# Charge and grease on one surface: a nanobody meets a bacterial phosphatase

The target here was a protein phosphatase from Bacteroidota, and its chosen site posed a mixed chemical problem. One helix offered acidic, basic and greasy side chains almost side by side, while a neighboring strand and loop added an aromatic ring and a small hydrophobic patch. A binder had to satisfy charges without giving up hydrophobic contact.

Our binder was a nanobody, a single antibody domain that reaches its target through three loops, CDR1, CDR2 and CDR3. Residue numbers simply count along each chain. The structures and the binding outcomes alike were computed, the outcomes being read from the modelled interfaces; nothing was measured.

Target sequence: MEIQLPVNCNEIGNRDSNEDTIYPAIPTKDTRLFMVCDGVGGQAKGELASRLVCNEMASFINDNPPRGVHTYWFEALEFVENKFREHLKNFPESKGMASTLSLLYIGGHAGKVQVAWLGDSRIYHIRDGEILYRTKDHSVVEAMLDMGEITQQEAKHHPKRHIITRAINGLNPSKPDVKTIENLQENDFFMLCSDGVLENMDEEKIGNWFKKEIPVEKISAMIKAEANGNTKDNYSFYLIKIDKI

Starting nanobody: EVQLLESGGGLVQAGDSLRLSCAASGRPLILFIIGWFRQAPGKEREFVAAIDGLVGSTYYADSVKGRFTISRDNAKNTVYLQMNSLKPEDTAIYYCAAYRGVSVSEGPPRSLYDYWGQGTQVTVSS

Here is the predicted structure of the unmutated complex.
Amino acid sequence: MEIQLPVNCNEIGNRDSNEDTIYPAIPTKDTRLFMVCDGVGGQAKGELASRLVCNEMASFINDNPPRGVHTYWFEALEFVENKFREHLKNFPESKGMASTLSLLYIGGHAGKVQVAWLGDSRIYHIRDGEILYRTKDHSVVEAMLDMGEITQQEAKHHPKRHIITRAINGLNPSKPDVKTIENLQENDFFMLCSDGVLENMDEEKIGNWFKKEIPVEKISAMIKAEANGNTKDNYSFYLIKIDKI
Amino acid sequence: EVQLLESGGGLVQAGDSLRLSCAASGRPLILFIIGWFRQAPGKEREFVAAIDGLVGSTYYADSVKGRFTISRDNAKNTVYLQMNSLKPEDTAIYYCAAYRGVSVSEGPPRSLYDYWGQGTQVTVSS
Repeated sequence: MEIQLPVNCNEIGNRDSNEDTIYPAIPTKDTRLFMVCDGVGGQAKGELASRLVCNEMASFINDNPPRGVHTYWFEALEFVENKFREHLKNFPESKGMASTLSLLYIGGHAGKVQVAWLGDSRIYHIRDGEILYRTKDHSVVEAMLDMGEITQQEAKHHPKRHIITRAINGLNPSKPDVKTIENLQENDFFMLCSDGVLENMDEEKIGNWFKKEIPVEKISAMIKAEANGNTKDNYSFYLIKIDKI
Repeated sequence: EVQLLESGGGLVQAGDSLRLSCAASGRPLILFIIGWFRQAPGKEREFVAAIDGLVGSTYYADSVKGRFTISRDNAKNTVYLQMNSLKPEDTAIYYCAAYRGVSVSEGPPRSLYDYWGQGTQVTVSS
């Protein structure tokens, strides 16, 4: 499976610090691991948390090539949680640091994609403007939606819309949610994003922008144009387009 | 915004040792990968060594492995480059630089470093 050269963005927005981390910073057409992590805990804590997740996850994968089974990702997350625990033991002042995870891995010859996530950073699979799959947020408003307590419109502006229910923090045992995506096609898109991107992005814009003819560079420019000067939070994304199966 | 100030350069003889310091202010070093680069007259700036402030991983150019050691002191917010067994070809202006991000199997390429010091001259005579 071949991909176009991926593009990324990692911008501070209207904040005093950038607590988002992406990996890798410089992709190639041979890049197969992608991450967007949103740090929580404020200032240096959030910055440290998202960096630690990306670093230790990438290090684990580098030393332990991915297997095609979902339990591999449970092992990877456990390794990262142990590194958080070690950090907090040595630096108690970092207490309260946490991070989301959104991870996409392109499997070798099988032409399969695995996604793993924890928190409210999202992964989309899009085909010619149609969202085929979107990760479900680990958030209070998502739980309220599932119980029928609020509508989608109410969730968009809900007072608790930023409260996540799961994160990597080194204190609580956790497993990522994992999905294997099959039946890929040429011109399929994947987008990994932190919630700051979603302040000015919706499914209608996805439908209008993610057409099969459009290169990832142009979509990146359109997302940035919407976010520039208008986004309160840090905003980060990775865009991947399948070139050949 | 992080500011970087190099010190410890000077004139020495081949075989001598020097220790360079990169003092950071404005932001804690734990947030960055700190790299040392050098530029000899008429040449491009080249990678020497780097240390990840958070995880402590170190990276070295092949030309300095076994002779140079990079280290950090979090209490002083300072990174050090210990240069042993100096050779005339080590003569250069040495710069420290900071990158806010992640690198795993090798040090970050020069293009990723956003913050640079003013440099310190190291001259090694025969």

On the target, the helix carried Glu47, Leu48, Arg51, Leu52 and Asn55, the strand carried Tyr23, and the loop carried Ala25 and Ile26. Each mutant below was compared with the parent sequence, meaning the best design up to that point.

## p.Phe32Tyr/p.Arg100Val/p.Val104Pro

The first mutant changed Phe32 in CDR1 and both Arg100 and Val104 in CDR3. Variant p.Phe32Tyr/p.Arg100Val/p.Val104Pro was annotated, by prediction, as strongly affinity-lowering, so the parent sequence stayed. In the parent, binder Arg100 formed a salt bridge with target Glu47 and hydrogen-bonded to the backbone of target Asn18. Val104 packed against target Tyr23, Ala58 and Asn62, while Phe32 only grazed Arg51. The mutant's complex was not modelled with confidence, so its new contacts could not be read. Valine has no charge to offer Glu47, which probably contributed, though the three substitutions were never separated.

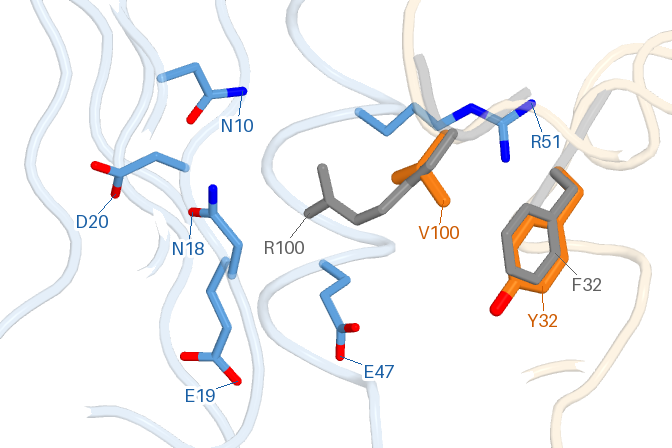
Close-up of p.Arg100Val and p.Phe32Tyr, with the old side chains in gray, the new ones in orange and target residues, including Asn18, Glu47 and Arg51, in blue. Only one of the repeated predictions is pictured each time, with dashes for its possible hydrogen bonds; the text counts only contacts that most of the models share.

## p.Ile33Gln/p.Ser103Gln

Next, glutamine replaced Ile33 in CDR1 and Ser103 in CDR3. The mutant was predicted to bind the target far less strongly than the parent sequence, which was kept. Both original residues had been minor players: binder Ile33 brushed target Arg51, and Ser103 brushed target Asn55. Again the modelled pose was too uncertain to interpret. Such light contacts do not explain so large a drop, and the pair does not tell us which glutamine mattered.

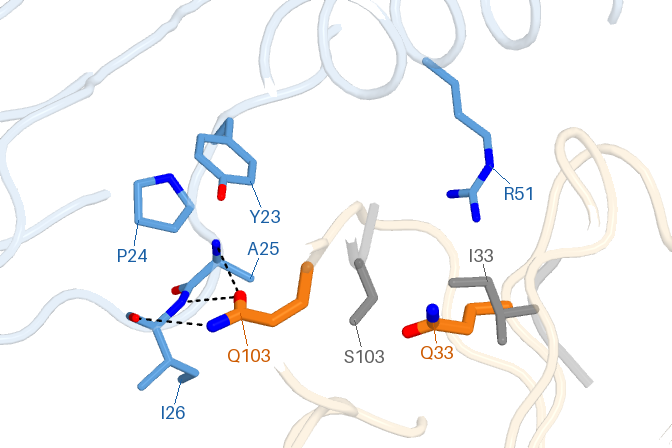
Close-up of p.Ser103Gln and p.Ile33Gln beside target residues Tyr23, Pro24, Ala25, Ile26 and Arg51.

## p.Ile30Ser/p.Ser103Asn

This mutant placed serine at position 30 in CDR1 and asparagine at position 103 in CDR3. In summary, for p.Ile30Ser/p.Ser103Asn and binding to the target, the predicted direction was upward, by a plain margin, and the mutant became the new parent sequence. Binder Ile30 had packed on target Leu48; Ser30 gave that up but kept the backbone hydrogen bond to Arg51. Asn103 held no steady contact with the target. Elsewhere, binder Val102 now packed on Arg51 as well. That one gain may have helped, but the contacts do not fully account for the improvement.

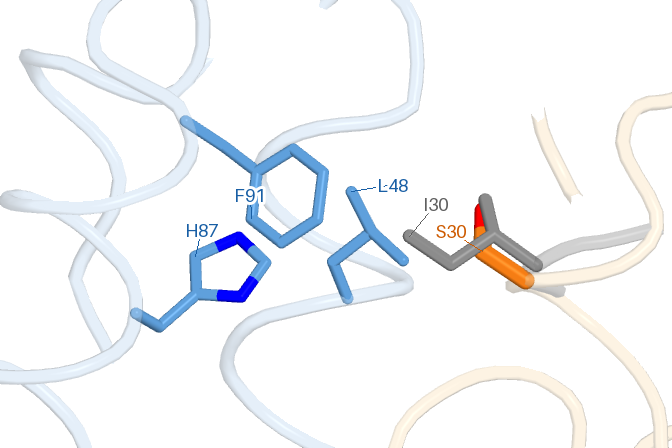
Close-up of p.Ile30Ser with target residues Leu48, His87 and Phe91.

## p.Arg27Trp/p.Val55Leu

Here tryptophan replaced Arg27 in CDR1, and leucine replaced Val55 in CDR2. The pair likely disfavored complex formation, and strongly so in the prediction; the parent sequence stood. Binder Arg27 had bridged to target Glu47, and binder Val55 had packed on target Asn55. No trustworthy arrangement emerged for their replacements. Tryptophan is large and aromatic but uncharged, so the unanswered acid at Glu47 is a reasonable suspect. The added bulk at position 55 cannot be ruled out.

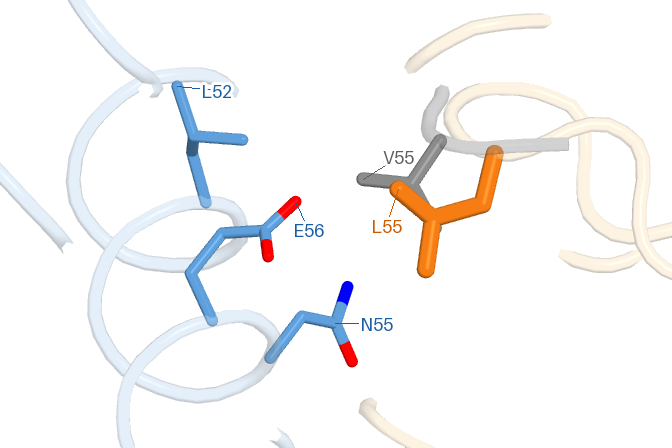
Close-up of p.Val55Leu with target residues Leu52, Asn55 and Glu56.

## p.Leu31Ile/p.Val55Ile/p.Tyr99Asn

Now, when it came to p.Leu31Ile in CDR1, p.Val55Ile in CDR2 and p.Tyr99Asn in CDR3, predicted binding to the target got much worse, and the parent sequence was retained. Binder Leu31 had packed on target Glu47 and Leu48, with its backbone hydrogen-bonded to Arg51. Val55 had packed on Asn55, and Tyr99 had lightly touched Ala25. The replacements gave no dependable pose. Isoleucine is as greasy as leucine, so lost hydrophobicity at position 31 is an unlikely cause; a change of shape there may have mattered, but three substitutions moved together.

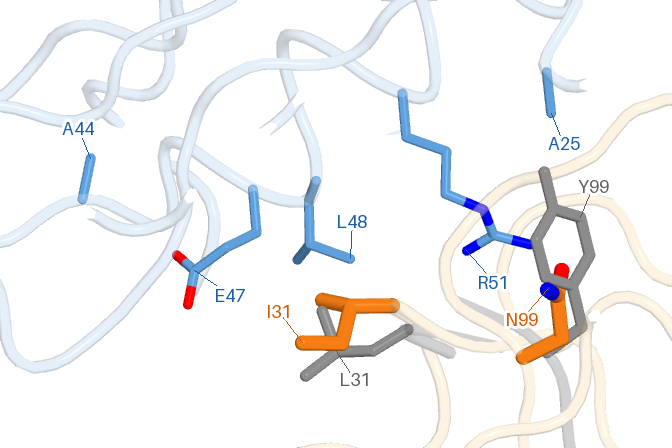
Close-up of p.Leu31Ile and p.Tyr99Asn with target residues Ala25, Ala44, Glu47, Leu48 and Arg51.

## p.Val104Leu/p.Ser105Pro/p.Leu112Val

All three substitutions in this mutant fell in CDR3. Variant p.Val104Leu/p.Ser105Pro/p.Leu112Val was annotated as strongly affinity-lowering in the prediction, and it was set aside. In the parent, binder Val104 packed on target Tyr23 and Ala58, Ser105 hydrogen-bonded to Asn62, and Leu112 packed on Ala25 and Ile26. How the mutant would sit remained unclear. Valine is smaller than leucine, so position 112 may have covered the hydrophobic loop less well; the share of each substitution is unknown.

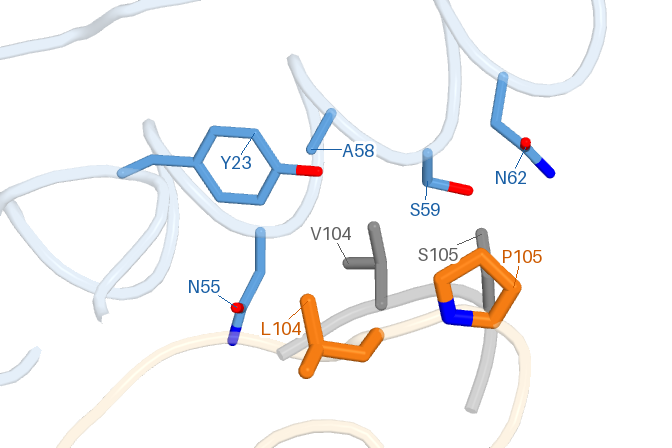
Close-up of p.Val104Leu and p.Ser105Pro with target residues Tyr23, Asn55, Ala58, Ser59 and Asn62.

## p.Arg27Tyr/p.Asp52Arg/p.Pro109Phe

This mutant altered one residue in each loop: Arg27 in CDR1, Asp52 in CDR2 and Pro109 in CDR3. It was predicted to bind the target much more weakly than the parent sequence, which therefore remained. Two salt bridges had been at stake, binder Arg27 with target Glu47 and binder Asp52 with target Arg51. Pro109 had merely skimmed Ile26. The mutant's interface could not be modelled reliably. Arginine at position 52 would set like charge against like, a probable source of repulsion. With so much altered, Phe109 could not be judged.

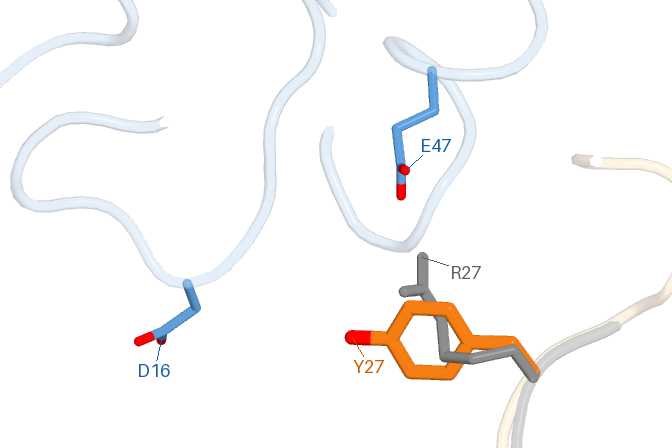
Close-up of p.Arg27Tyr, laid onto the earlier design's pose, with target residues Asp16 and Glu47.

## p.Phe32Tyr/p.Leu54Gln/p.Pro109Tyr

Tyrosine entered at position 32 in CDR1 and position 109 in CDR3, and glutamine at position 54 in CDR2. In summary, for this mutant and binding to the target, the predicted direction was plainly upward, and it became the parent sequence. Binder Leu54 had packed on target Leu48, Arg51 and Leu52. The side chain of Gln54 still packed on the latter two, and it hydrogen-bonded to Arg51 and to the backbones of Leu48 and Leu52. Tyr109 packed on Ile26, where proline had hardly reached; Tyr32 touched Arg51 as lightly as Phe32 had.

Around them, binder Asp52 gained a hydrogen bond to Asn55, Asn103 packed on Tyr23, and Glu106 hydrogen-bonded to the backbone of Ala25. Val104 lost its packing on Ala58, and Leu112 its packing on Ala25. Glutamine's polarity probably suited this part of the helix, although the gain belongs to the set.

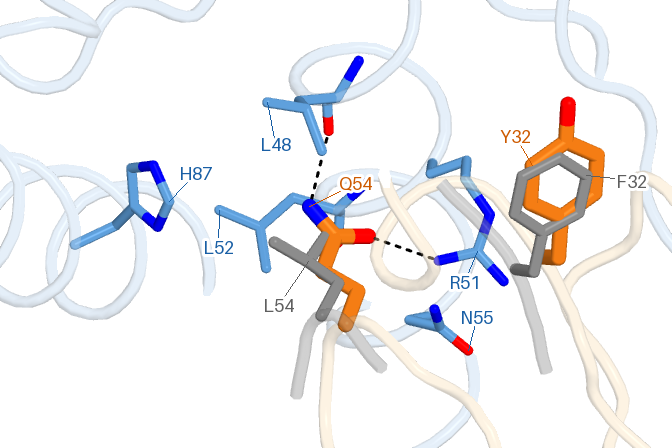
Close-up of p.Leu54Gln and p.Phe32Tyr with target residues Leu48, Arg51, Leu52, Asn55 and His87.

## p.Leu29Ile/p.Arg100Lys/p.Ser105Arg

This mutant combined isoleucine at position 29 in CDR1 with lysine at 100 and arginine at 105 in CDR3. The combination likely favored complex formation, by a plain margin in the prediction, and was carried forward. Binder Lys100 kept the salt bridge to target Glu47 and the hydrogen bond to the backbone of Asn18, losing only some packing on Glu47. Neither position 29 nor position 105 held a steady target contact before or after. Lysine preserves the positive charge, which fits the retained bridge, but the contacts do not explain why the prediction improved.

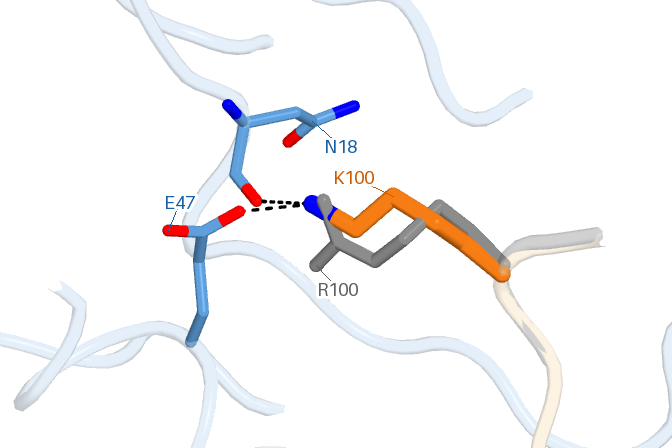
Close-up of p.Arg100Lys with target residues Asn18 and Glu47.

## p.Leu31Phe/p.Gly101Arg

Now, when it came to p.Leu31Phe in CDR1 and p.Gly101Arg in CDR3, predicted binding to the target got far worse, and the parent sequence held its place. Binder Leu31 had packed on target Glu47 and Leu48, and the backbones of both Leu31 and Gly101 had hydrogen-bonded to Arg51. The altered loops yielded no pose worth reading closely. Arg101 would bring bulk and positive charge toward a target arginine, a likely handicap, though Phe31 may have shared the blame.

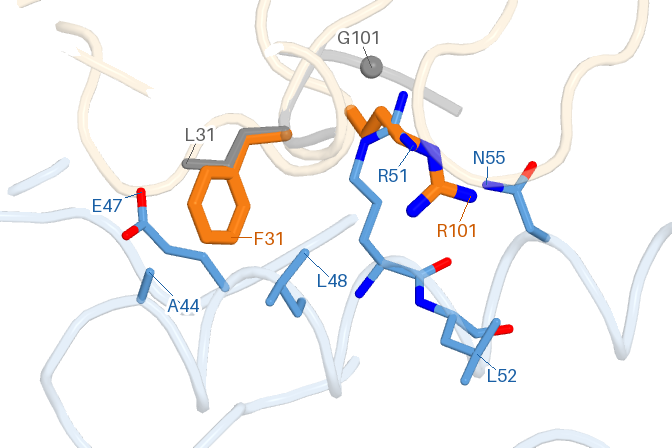
Close-up of p.Leu31Phe and p.Gly101Arg, laid onto the earlier design's pose, with target residues Ala44, Glu47, Leu48, Arg51, Leu52 and Asn55.

## p.Ser30Ile/p.Gln54Leu/p.Val55Thr

Two of these substitutions, at position 30 in CDR1 and position 54 in CDR2, restored the starting residues; the third put threonine at position 55 in CDR2. Variant p.Ser30Ile/p.Gln54Leu/p.Val55Thr was annotated as strongly affinity-lowering by prediction, and the parent sequence remained. This time the contacts could be followed. Binder Ile30 regained packing on target Leu48 and a backbone hydrogen bond to Arg51. Leu54 packed on Leu48 and Leu52 but lost all of Gln54's hydrogen bonds, and Thr55 only grazed Asn55 and Glu56.

Further off, Lys100 lost its hydrogen bond to Asn18, Val102 its packing on Thr21, and Glu106 its packing on Ile26, while the backbone of Val102 gained a hydrogen bond to Asn55. Leucine cannot replace glutamine's polar contacts, which probably counted, but the substitutions were not tested apart.

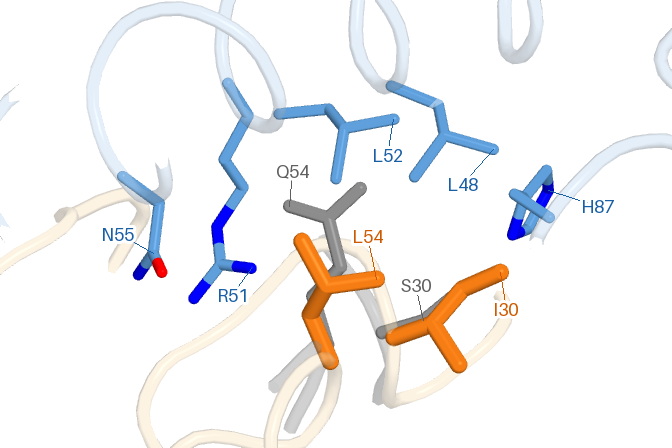
Close-up of p.Gln54Leu and p.Ser30Ile with target residues Leu48, Arg51, Leu52, Asn55 and His87.

## p.Arg27Phe/p.Gly101Ser/p.Val102Ile

Phenylalanine replaced Arg27 in CDR1, while serine and isoleucine replaced Gly101 and Val102 in CDR3. The mutant was predicted to bind the target far less strongly than the parent sequence, which was kept. Binder Arg27 had supplied the bridge to target Glu47, and the backbone of Gly101 a hydrogen bond to Arg51. Val102 had packed on Thr21, Tyr23, Arg51, Cys54 and Asn55. The new arrangement was left unresolved. Loss of the positive charge at position 27 is again a plausible factor, alongside extra bulk in a crowded stretch of CDR3.

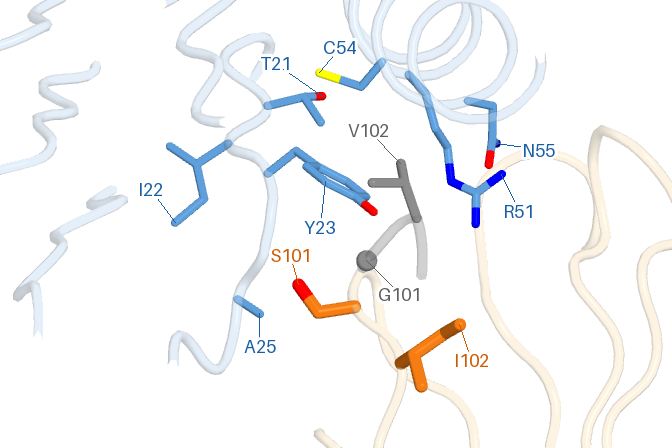
Close-up of p.Val102Ile and p.Gly101Ser, laid onto the earlier design's pose, with target residues Thr21, Ile22, Tyr23, Ala25, Arg51, Cys54 and Asn55.

## p.Arg27Leu/p.Tyr109Thr

Leucine took position 27 in CDR1, and threonine took position 109 in CDR3. In summary, for p.Arg27Leu/p.Tyr109Thr and binding to the target, the predicted direction was steeply downward, and the parent sequence stayed. The substitutions removed binder Arg27, partner of target Glu47, and binder Tyr109, which had packed on Ile26. No settled interface replaced them. Leucine cannot answer an acid, and threonine has no aromatic ring to lay against the loop; either loss, or both, may have been responsible.

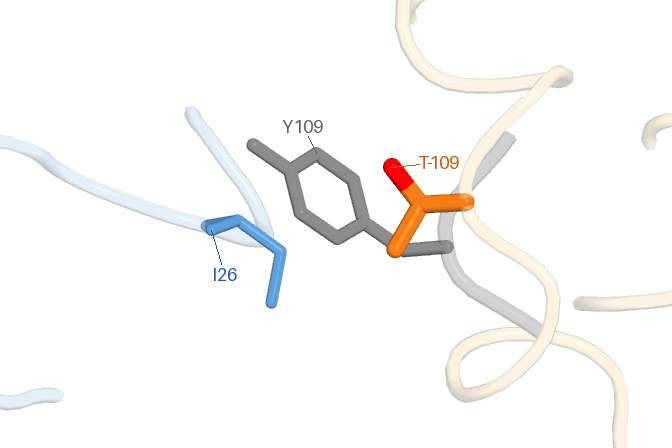
Close-up of p.Tyr109Thr with target residue Ile26.

## p.Leu31Gln/p.Val102Ser/p.Tyr109Gly

Glutamine replaced Leu31 in CDR1, and serine and glycine replaced Val102 and Tyr109 in CDR3. This mutant likely disfavored complex formation, with a large predicted loss, and was not carried forward. Binder Leu31 had packed on target Glu47 and Leu48, Val102 on the surface around Tyr23, Arg51 and Asn55, and Tyr109 on Ile26. The model could not place the mutant convincingly. All three substitutions removed hydrophobic surface, which is the simplest likely reason, though their shares are unknown.

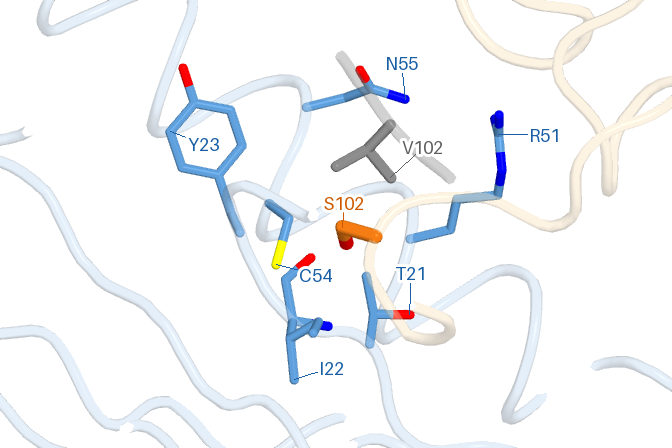
Close-up of p.Val102Ser, laid onto the earlier design's pose, with target residues Thr21, Ile22, Tyr23, Arg51, Cys54 and Asn55.

## The final design

The overall best was therefore the mutant that introduced Ile29, Lys100 and Arg105, on top of the earlier Ser30, Tyr32, Gln54, Asn103 and Tyr109. It was predicted to bind far better than the starting nanobody, through a confidently modelled interface.

Final nanobody: EVQLLESGGGLVQAGDSLRLSCAASGRPISLYIIGWFRQAPGKEREFVAAIDGQVGSTYYADSVKGRFTISRDNAKNTVYLQMNSLKPEDTAIYYCAAYKGVNVREGPYRSLYDYWGQGTQVTVSS

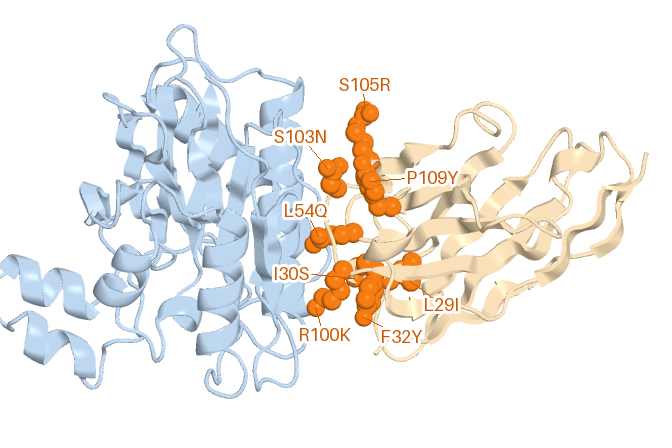
The whole final complex, with the target in pale blue, the binder in pale orange and the side chains that differ from the start as orange spheres.

## What this target wants from a binder

The predictions favored positive charge facing target Glu47. Binder Arg27 supplied it, and every mutant that replaced it with an uncharged residue fared far worse, though never as a lone substitution. At position 100, lysine served within an improved set, whereas valine appeared in a failed one. Facing target Arg51, the negative charge of Asp52 looked worth keeping; its reversal was tried only in company.

Along the helix, Gln54 matched the mixed surface with both packing and hydrogen bonds. Leu31, Val55 and Val102 seemed to need their compact hydrophobic side chains, since larger, reshaped or polar replacements all sat in mutants predicted to be much weaker. Gly101 was best left small, its backbone bonded to Arg51.

Against the loop at Ala25 and Ile26, the predictions favored Tyr109 with Leu112 and Glu106 close by. Threonine and glycine at 109 both came with large losses, while phenylalanine there remains unjudged. What to avoid, then, is uncharged residues opposite Glu47, positive charge pushed toward Arg51, and trimming of the hydrophobic contacts. Because nearly every lesson comes from combined substitutions, each is best treated as a hypothesis to test one residue at a time.